The target is ribosome-binding factor A from Spirochaetota.

Target sequence: MNSSLRRQRLNRLICIEISKLLQKDLKDPRFDGEFITITRAEIKDDQKNADVFFTVLDHKKKKKIAEAFNSASAFIMRRLADVIKIRYIPVLHFFYDHDLKEADRIVDIINKEAKG

Starting minibinder: MSERLRRLRAAFRRLQREYYARYLARLERDGEELSPEEEEAFEEAEAEIYERLRALKREIDRESEREARAAR

Predicted complex (target, then binder):
């Protein structure tokens, strides 16, 4: 099996499962009332670490949401282990997805309205 | 909290759940080599819901500010 294809499938599965957890299982009040999207995940070459990228509609909350994800990372890893059948669940590192947001002109409009 | 603000937040949560359902459906389809027409349809539906979420968020923020000023 091509290891690149296997990694791509795992990256997609990580995105799907974290998105499901956001809908119903992550109870941290910092997530309440926020619209958060998991945009991509990247398992590193060592298969021991993964970067997970997200956006949030209220961009002023990006640091707060990253902190909430980091405090929940052990819980998220445990839930992934229940669903994803791989030898080692990678350590998750959560980052705001600047590349997606910078390419989206809608984000620029939102920033101007917020500063208004 | 006013009843209007409660209704706005409830509408926001319902629309948010609808967006996630469509987003998850699209993620499941990315592994199936979507046609250009299918990709465009998903993107258009997501963009429409996203714009509705933006409008609700703005209204929620306005109502929250009104209540905070009235409570002083």

All structures and binding effects here are computed predictions, not experimental measurements.

## Round 1: L24Y, E28A, Y50R

Modelled with the target, the L24Y, E28A and Y50R variant is seemingly a weaker binder. It adds bulk and removes a negative charge on the binder's first helix, and trades a ring for a positive charge on the second. Neither design settles into a reliable pose, so contacts can't explain the drop. The starting design remains the parent sequence, the one the next round builds on.

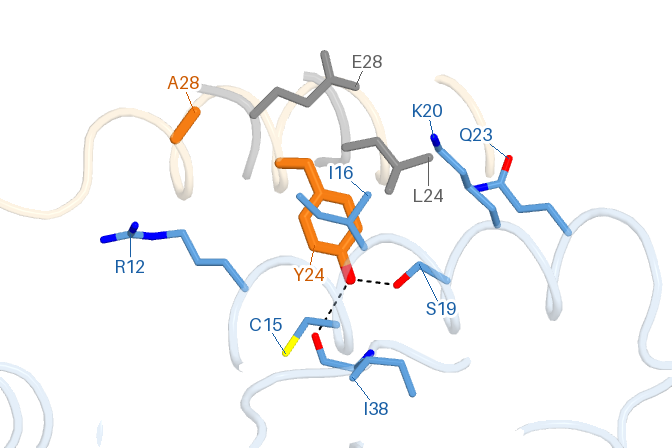
L24Y and E28A near target I16, S19 and K20, with old side chains gray, new ones orange and target residues blue. Throughout, dashed lines are the polar contacts of just the one model drawn; only those that persist from model to model count as bonds in the text.

## Round 2: Q16T, E44R, R54E

Together, Q16T, E44R and R54E are predicted to strengthen binding. A well-defined complex appears: T16 on the first helix rests against target F35, and E54 on the second against target L57, while binder R44 makes no lasting contact. Both helices now meet hydrophobic side chains, though no single mutation can take the credit. All three carry forward.

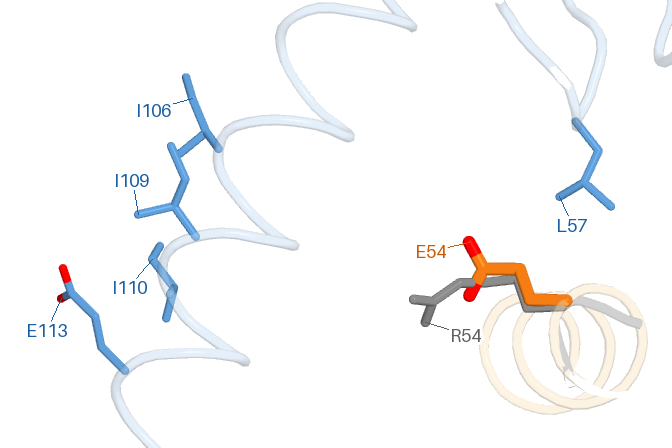
R54E with target L57, I106, I109, I110 and E113.

## Round 3: T16Q, Y20H, Y50E

Next, T16Q, Y20H and Y50E: these seem to hurt predicted binding badly. In the parent sequence, T16 touches target F35, Y20 lies against target Q23 and hydrogen-bonds to the target's I36 backbone, and Y50 covers target F35 and L57. The variant can't be placed reliably. A carboxylate facing that greasy patch is one plausible cause. The parent sequence stays.

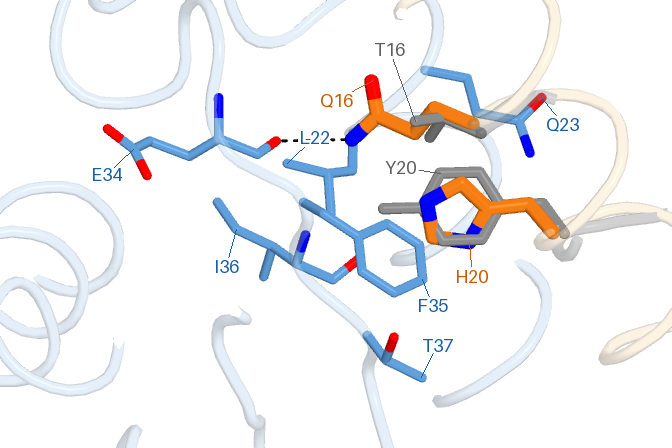
Y20H and T16Q near target Q23, F35 and I36.

## Round 4: E28V, E54S

With E28V and E54S, the binder is expected to grip the target about the same. Position 28 gives up a faint contact with target I16, the short serine hardly reaches target L57, and binder Y23 comes away from target T37. These contacts apparently matter little at this stage. Neither mutation is kept.

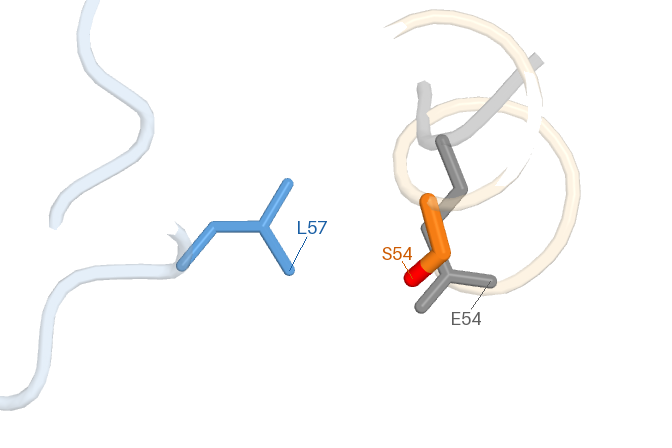
E54S beside target L57.

## Round 5: T16S, A21G, L24V

When T16S, A21G and L24V are applied, modelled binding strengthens. Each trims a side chain on the first helix. S16 stays on target F35, G21 now grazes target Q23, and position 24 shifts from target I16 to K20. Smaller residues may let the helix sit more comfortably, even though binder D30 loses its salt bridge to target R12. This becomes the parent sequence.

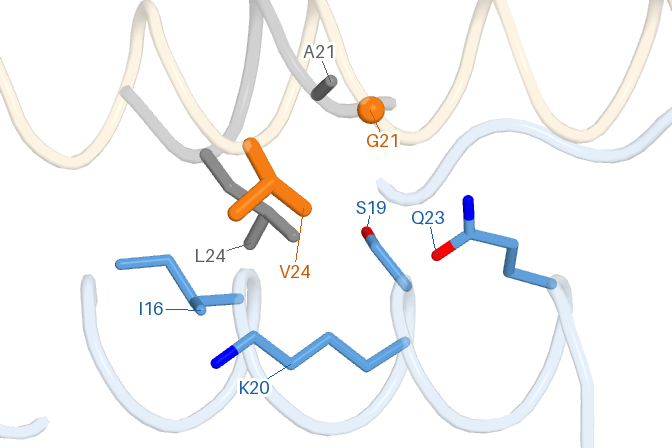
L24V and A21G with target I16, S19, K20 and Q23.

## Round 6: V24A, Y50K, L53V

Checked in silico, V24A, Y50K and L53V look like a downgrade. A24 leaves target K20 and only brushes target I16. K50 and V53 still meet target F35, but the lysine misses target L57, which the tyrosine reached. Elsewhere, binder F12 moves from target L57 to G33, and binder K57 loses its salt bridge to target D58. Thinner cover over the hydrophobic patch may be the cost, and the mutations are dropped.

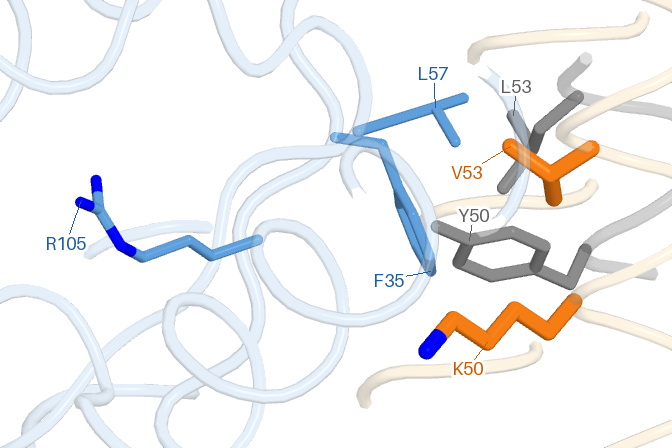
Y50K and L53V near target F35, L57 and R105.

## Round 7: A10E, G21A, E54R

The A10E, G21A and E54R variant, modelled in the complex, seems no different as a binder. Position 10 stays out of contact, and position 21 still skims target Q23. R54 leans on target L57 as the glutamate did, suggesting that this contact uses the side chain's carbon stem more than its charge. The parent sequence is unchanged.

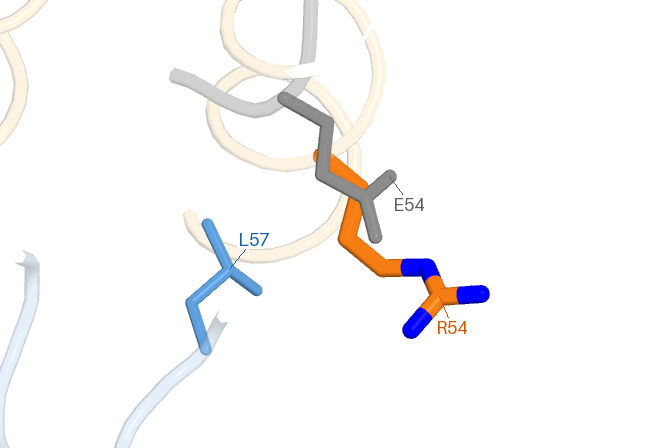
E54R beside target L57.

## Round 8: G21N, R26E

G21N and R26E are predicted to weaken binding sharply, and the binder no longer finds a convincing pose. G21 sits at the edge of target Q23 in the parent sequence, so asparagine might crowd a spot that tolerates alanine. Binder R26 has no stable target contact, so any effect of reversing its charge is probably indirect. Both mutations are discarded.

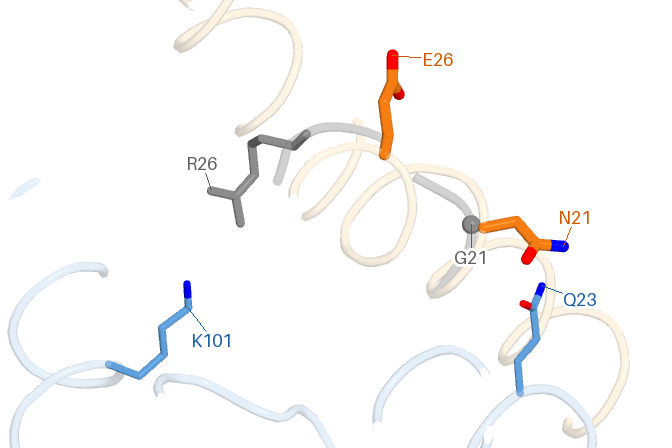
R26E and G21N overlaid on the parent's pose, with target Q23 and K101.

## Round 9: R13K, D30E

A look at R13K and D30E: the pair seems to help predicted binding. Both preserve charge on the first helix. Where R13 only grazed target D32, K13 forms a salt bridge with target D25, while position 30 stays unengaged. The new charge pair is a tempting explanation, but the lysine isn't tested alone. Both join the parent sequence.

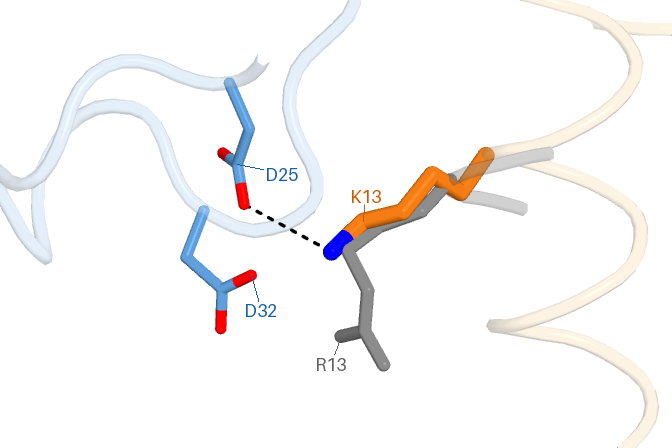
R13K with target D25 and D32.

## Round 10: S16L, E43L, L53Y

With S16L, E43L and L53Y, the binder's predicted grip is far worse. S16 and L53 both touch target F35 in the parent sequence, from different helices, while E43 has no steady partner. The variant has no dependable pose, perhaps because larger residues overfill the space around the target's phenylalanine. None is kept.

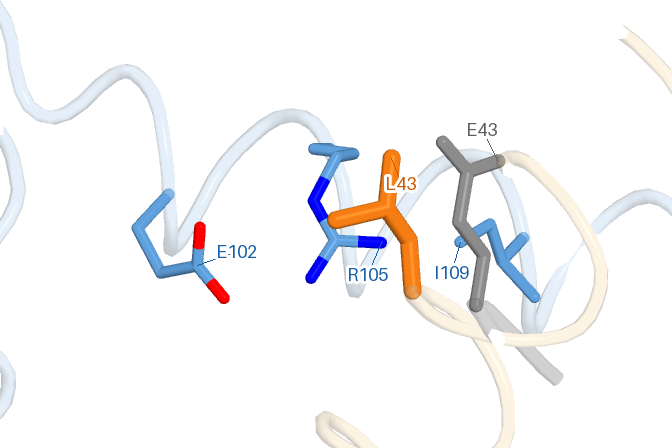
E43L overlaid on the parent's pose, near target E102, R105 and I109.

## Round 11: V24A, E43D, Y50H

Applying V24A, E43D and Y50H is expected to weaken binding greatly. A24 holds target K20 but loses target S19, and H50 holds target F35 but loses target L57. Position 43 remains out of contact. Binder Y23 gains packing against target I38, which apparently can't offset the reduced coverage on both helices. The parent sequence stands.

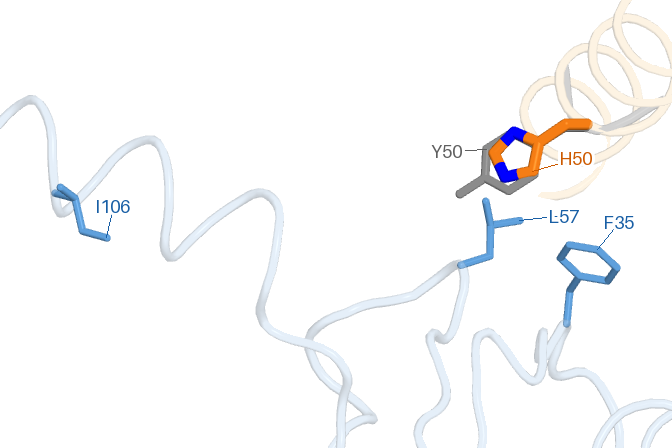
Y50H with target F35, L57 and I106.

## Round 12: E33G, E43R, R44A

In the computed comparison, E33G, E43R and R44A look like an upgrade. None of these positions holds a target contact before or after, so the interface offers no direct explanation. Glycine may ease the binder's connecting loop, or the rearranged charges may suit the second helix. All three carry forward.

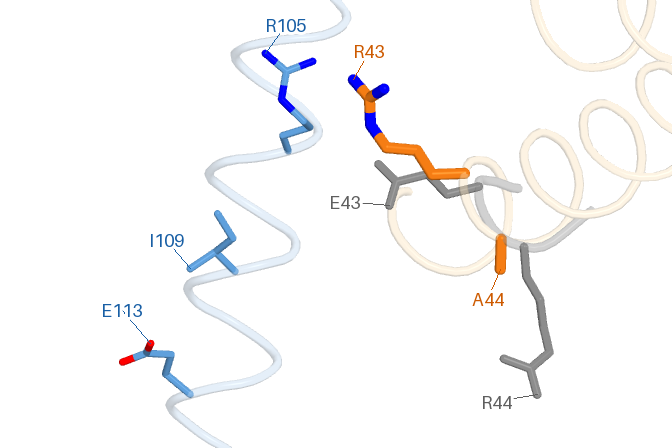
E43R and R44A with target R105, I109 and E113.

## Round 13: Y20M, G31D, Y50W

The modelled Y20M, G31D and Y50W variant appears to be a much weaker binder. Y20 nestles among target L22, Q23, F35 and I36, whereas M20 meets only target S19 and Q23 and lacks the hydrogen bond to the target's I36 backbone. Binder K13 also loses its salt bridge. W50 preserves contact with target F35 and L57, and D31 gains a salt bridge to target R12, but these seemingly can't compensate. The parent sequence stays.

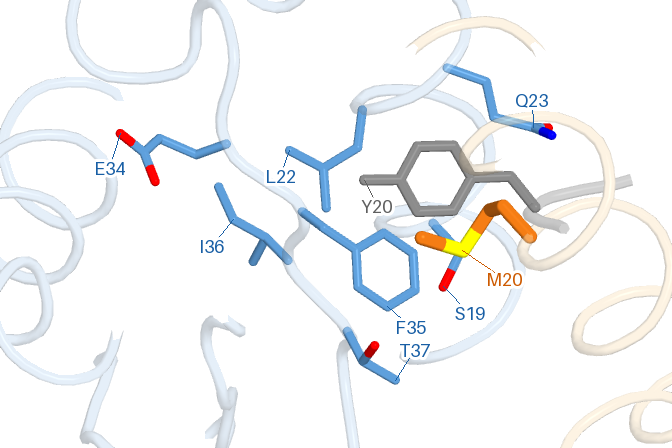
Y20M among target S19, L22, Q23, F35 and I36.

## Round 14: Y20N, Y50H, K57Q

Y20N, Y50H and K57Q strengthen predicted binding. N20 trades the tyrosine's broad packing and backbone bond for a hydrogen bond with target Q23, a natural partner for an amide. H50 retains target F35 but not L57, and Q57 retains target L57 without the salt bridge to target D58. Binder Y23 gains target T37, while binder K13, S16 and R17 all lose interactions.

With so many losses, the contacts don't fully explain the gain. Y50H also appeared in round 11, so its companions seem to matter. This becomes the parent sequence.

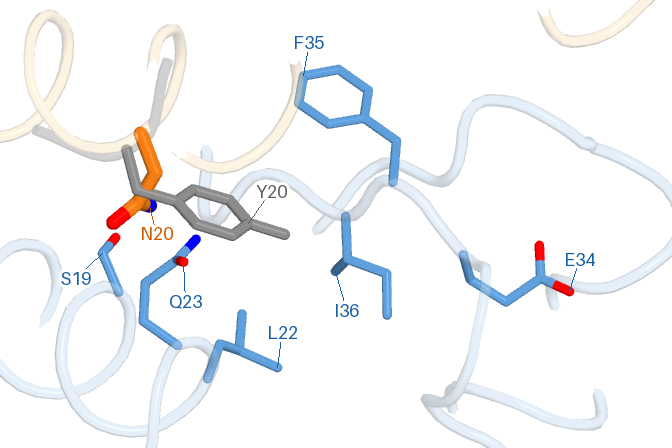
Y20N among target S19, L22, Q23, F35 and I36.

## Round 15: R17K, N20G, E30K

On to R17K, N20G and E30K: these seem binding-neutral in the model. K17 skims target Q23 as the arginine did, and K30 loses a faint touch on target R12. G20 hydrogen-bonds with target Q23 through backbone, and binder V24 settles against target K20, which may make up for the missing amide. The mutations aren't retained.

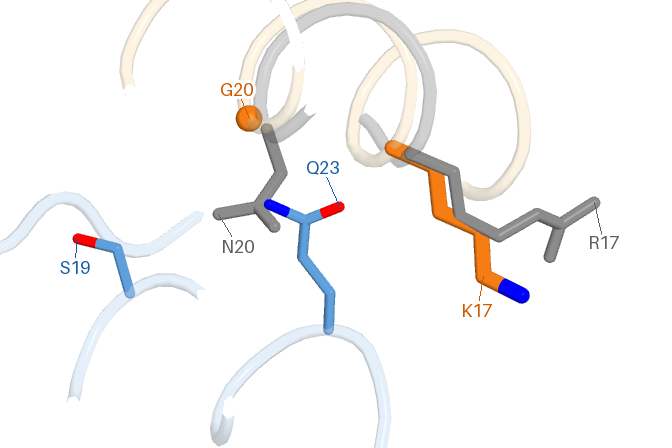
N20G and R17K with target S19 and Q23.

## Round 16: F12Y, Y19L, V24T

With F12Y, Y19L and V24T, the binder is predicted to grip far less well. In the parent sequence, F12 covers target F35 and L57, Y19 also meets target F35, and V24 lightly touches target I16, S19 and K20. No trustworthy pose survives. Adding hydroxyls near hydrophobic surfaces and removing a ring could each contribute. The variant is set aside.

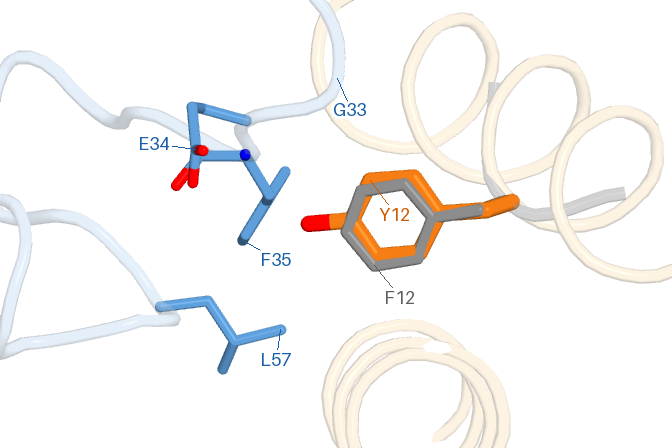
F12Y overlaid on the parent's pose, with target G33, E34, F35 and L57.

## Round 17: Y19V, V24I, E54R

When Y19V, V24I and E54R are applied, computed binding falls steeply and the pose becomes uncertain. E54 only brushes target L57, and arginine there was tolerated in round 7, albeit in an earlier design. Suspicion falls more on removing the Y19 ring from target F35, or on enlarging V24 beside the target's helix. The parent sequence holds.

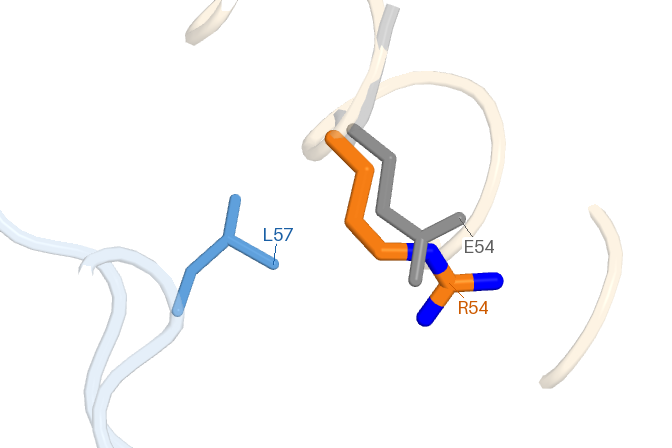
E54R overlaid on the parent's pose, beside target L57.

## Round 18: V24I, L27Y, L53F

Checked in silico, V24I, L27Y and L53F look like a major downgrade. Each enlarges a residue facing the target: V24 near target S19 and K20, L27 on target I16, and L53 on target F35. Crowding is a reasonable guess, but there is no reliable pose to confirm it. None is kept.

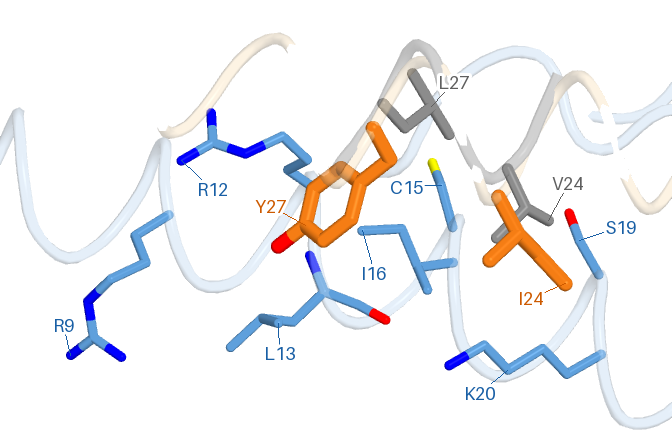
L27Y and V24I overlaid on the parent's pose, near target R12, I16, S19 and K20.

## What the target wants

The best design comes from round 14. It is predicted to bind far better than the start, with a confidently modelled interface.

Final sequence: MSERLRRLRAAFKRLSREYNGRYVARLEREGEGLSPEEEEAFRAAEAEIHERLEALQREIDRESEREARAAR

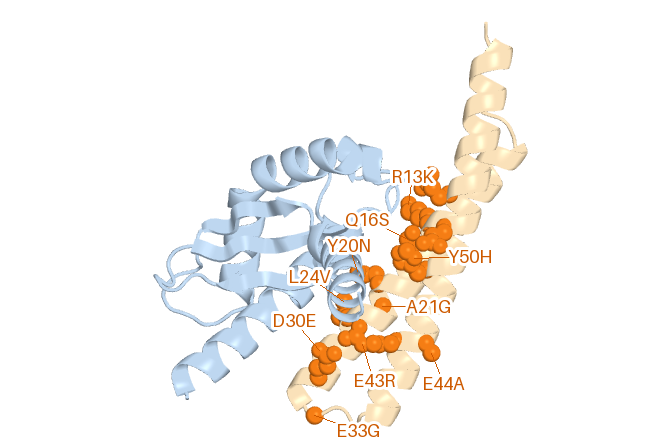
The final complex, with the target pale blue, the binder pale orange and side chains that differ from the start as orange spheres.

The predictions favor a snug, largely aromatic and hydrophobic cradle for target F35, built from binder F12, Y19, H50 and L53. Binder F12 and Q57 cover the neighboring target L57. Further along the first helix, Y23 lies on target T37 and I38 and hydrogen-bonds to the latter's backbone. Aliphatic L27 meets target I16, and acidic E28 pairs with target K20, although an earlier design tolerates losing that glutamate.

Facing the target's helix, the models favor modest side chains: valine at binder position 24, glycine or alanine at 21, and a residue at 20 that permits a hydrogen bond with target Q23. Serine serves at binder position 16.

They disfavor charge at binder position 50, rings at 27 or 53, loss of the ring at 19, and replacement of V24. Each warning comes from mutations made in groups, so it is an inference. Salt bridges alone are a poor guide: predicted binding can improve as they disappear and worsen as a new one forms.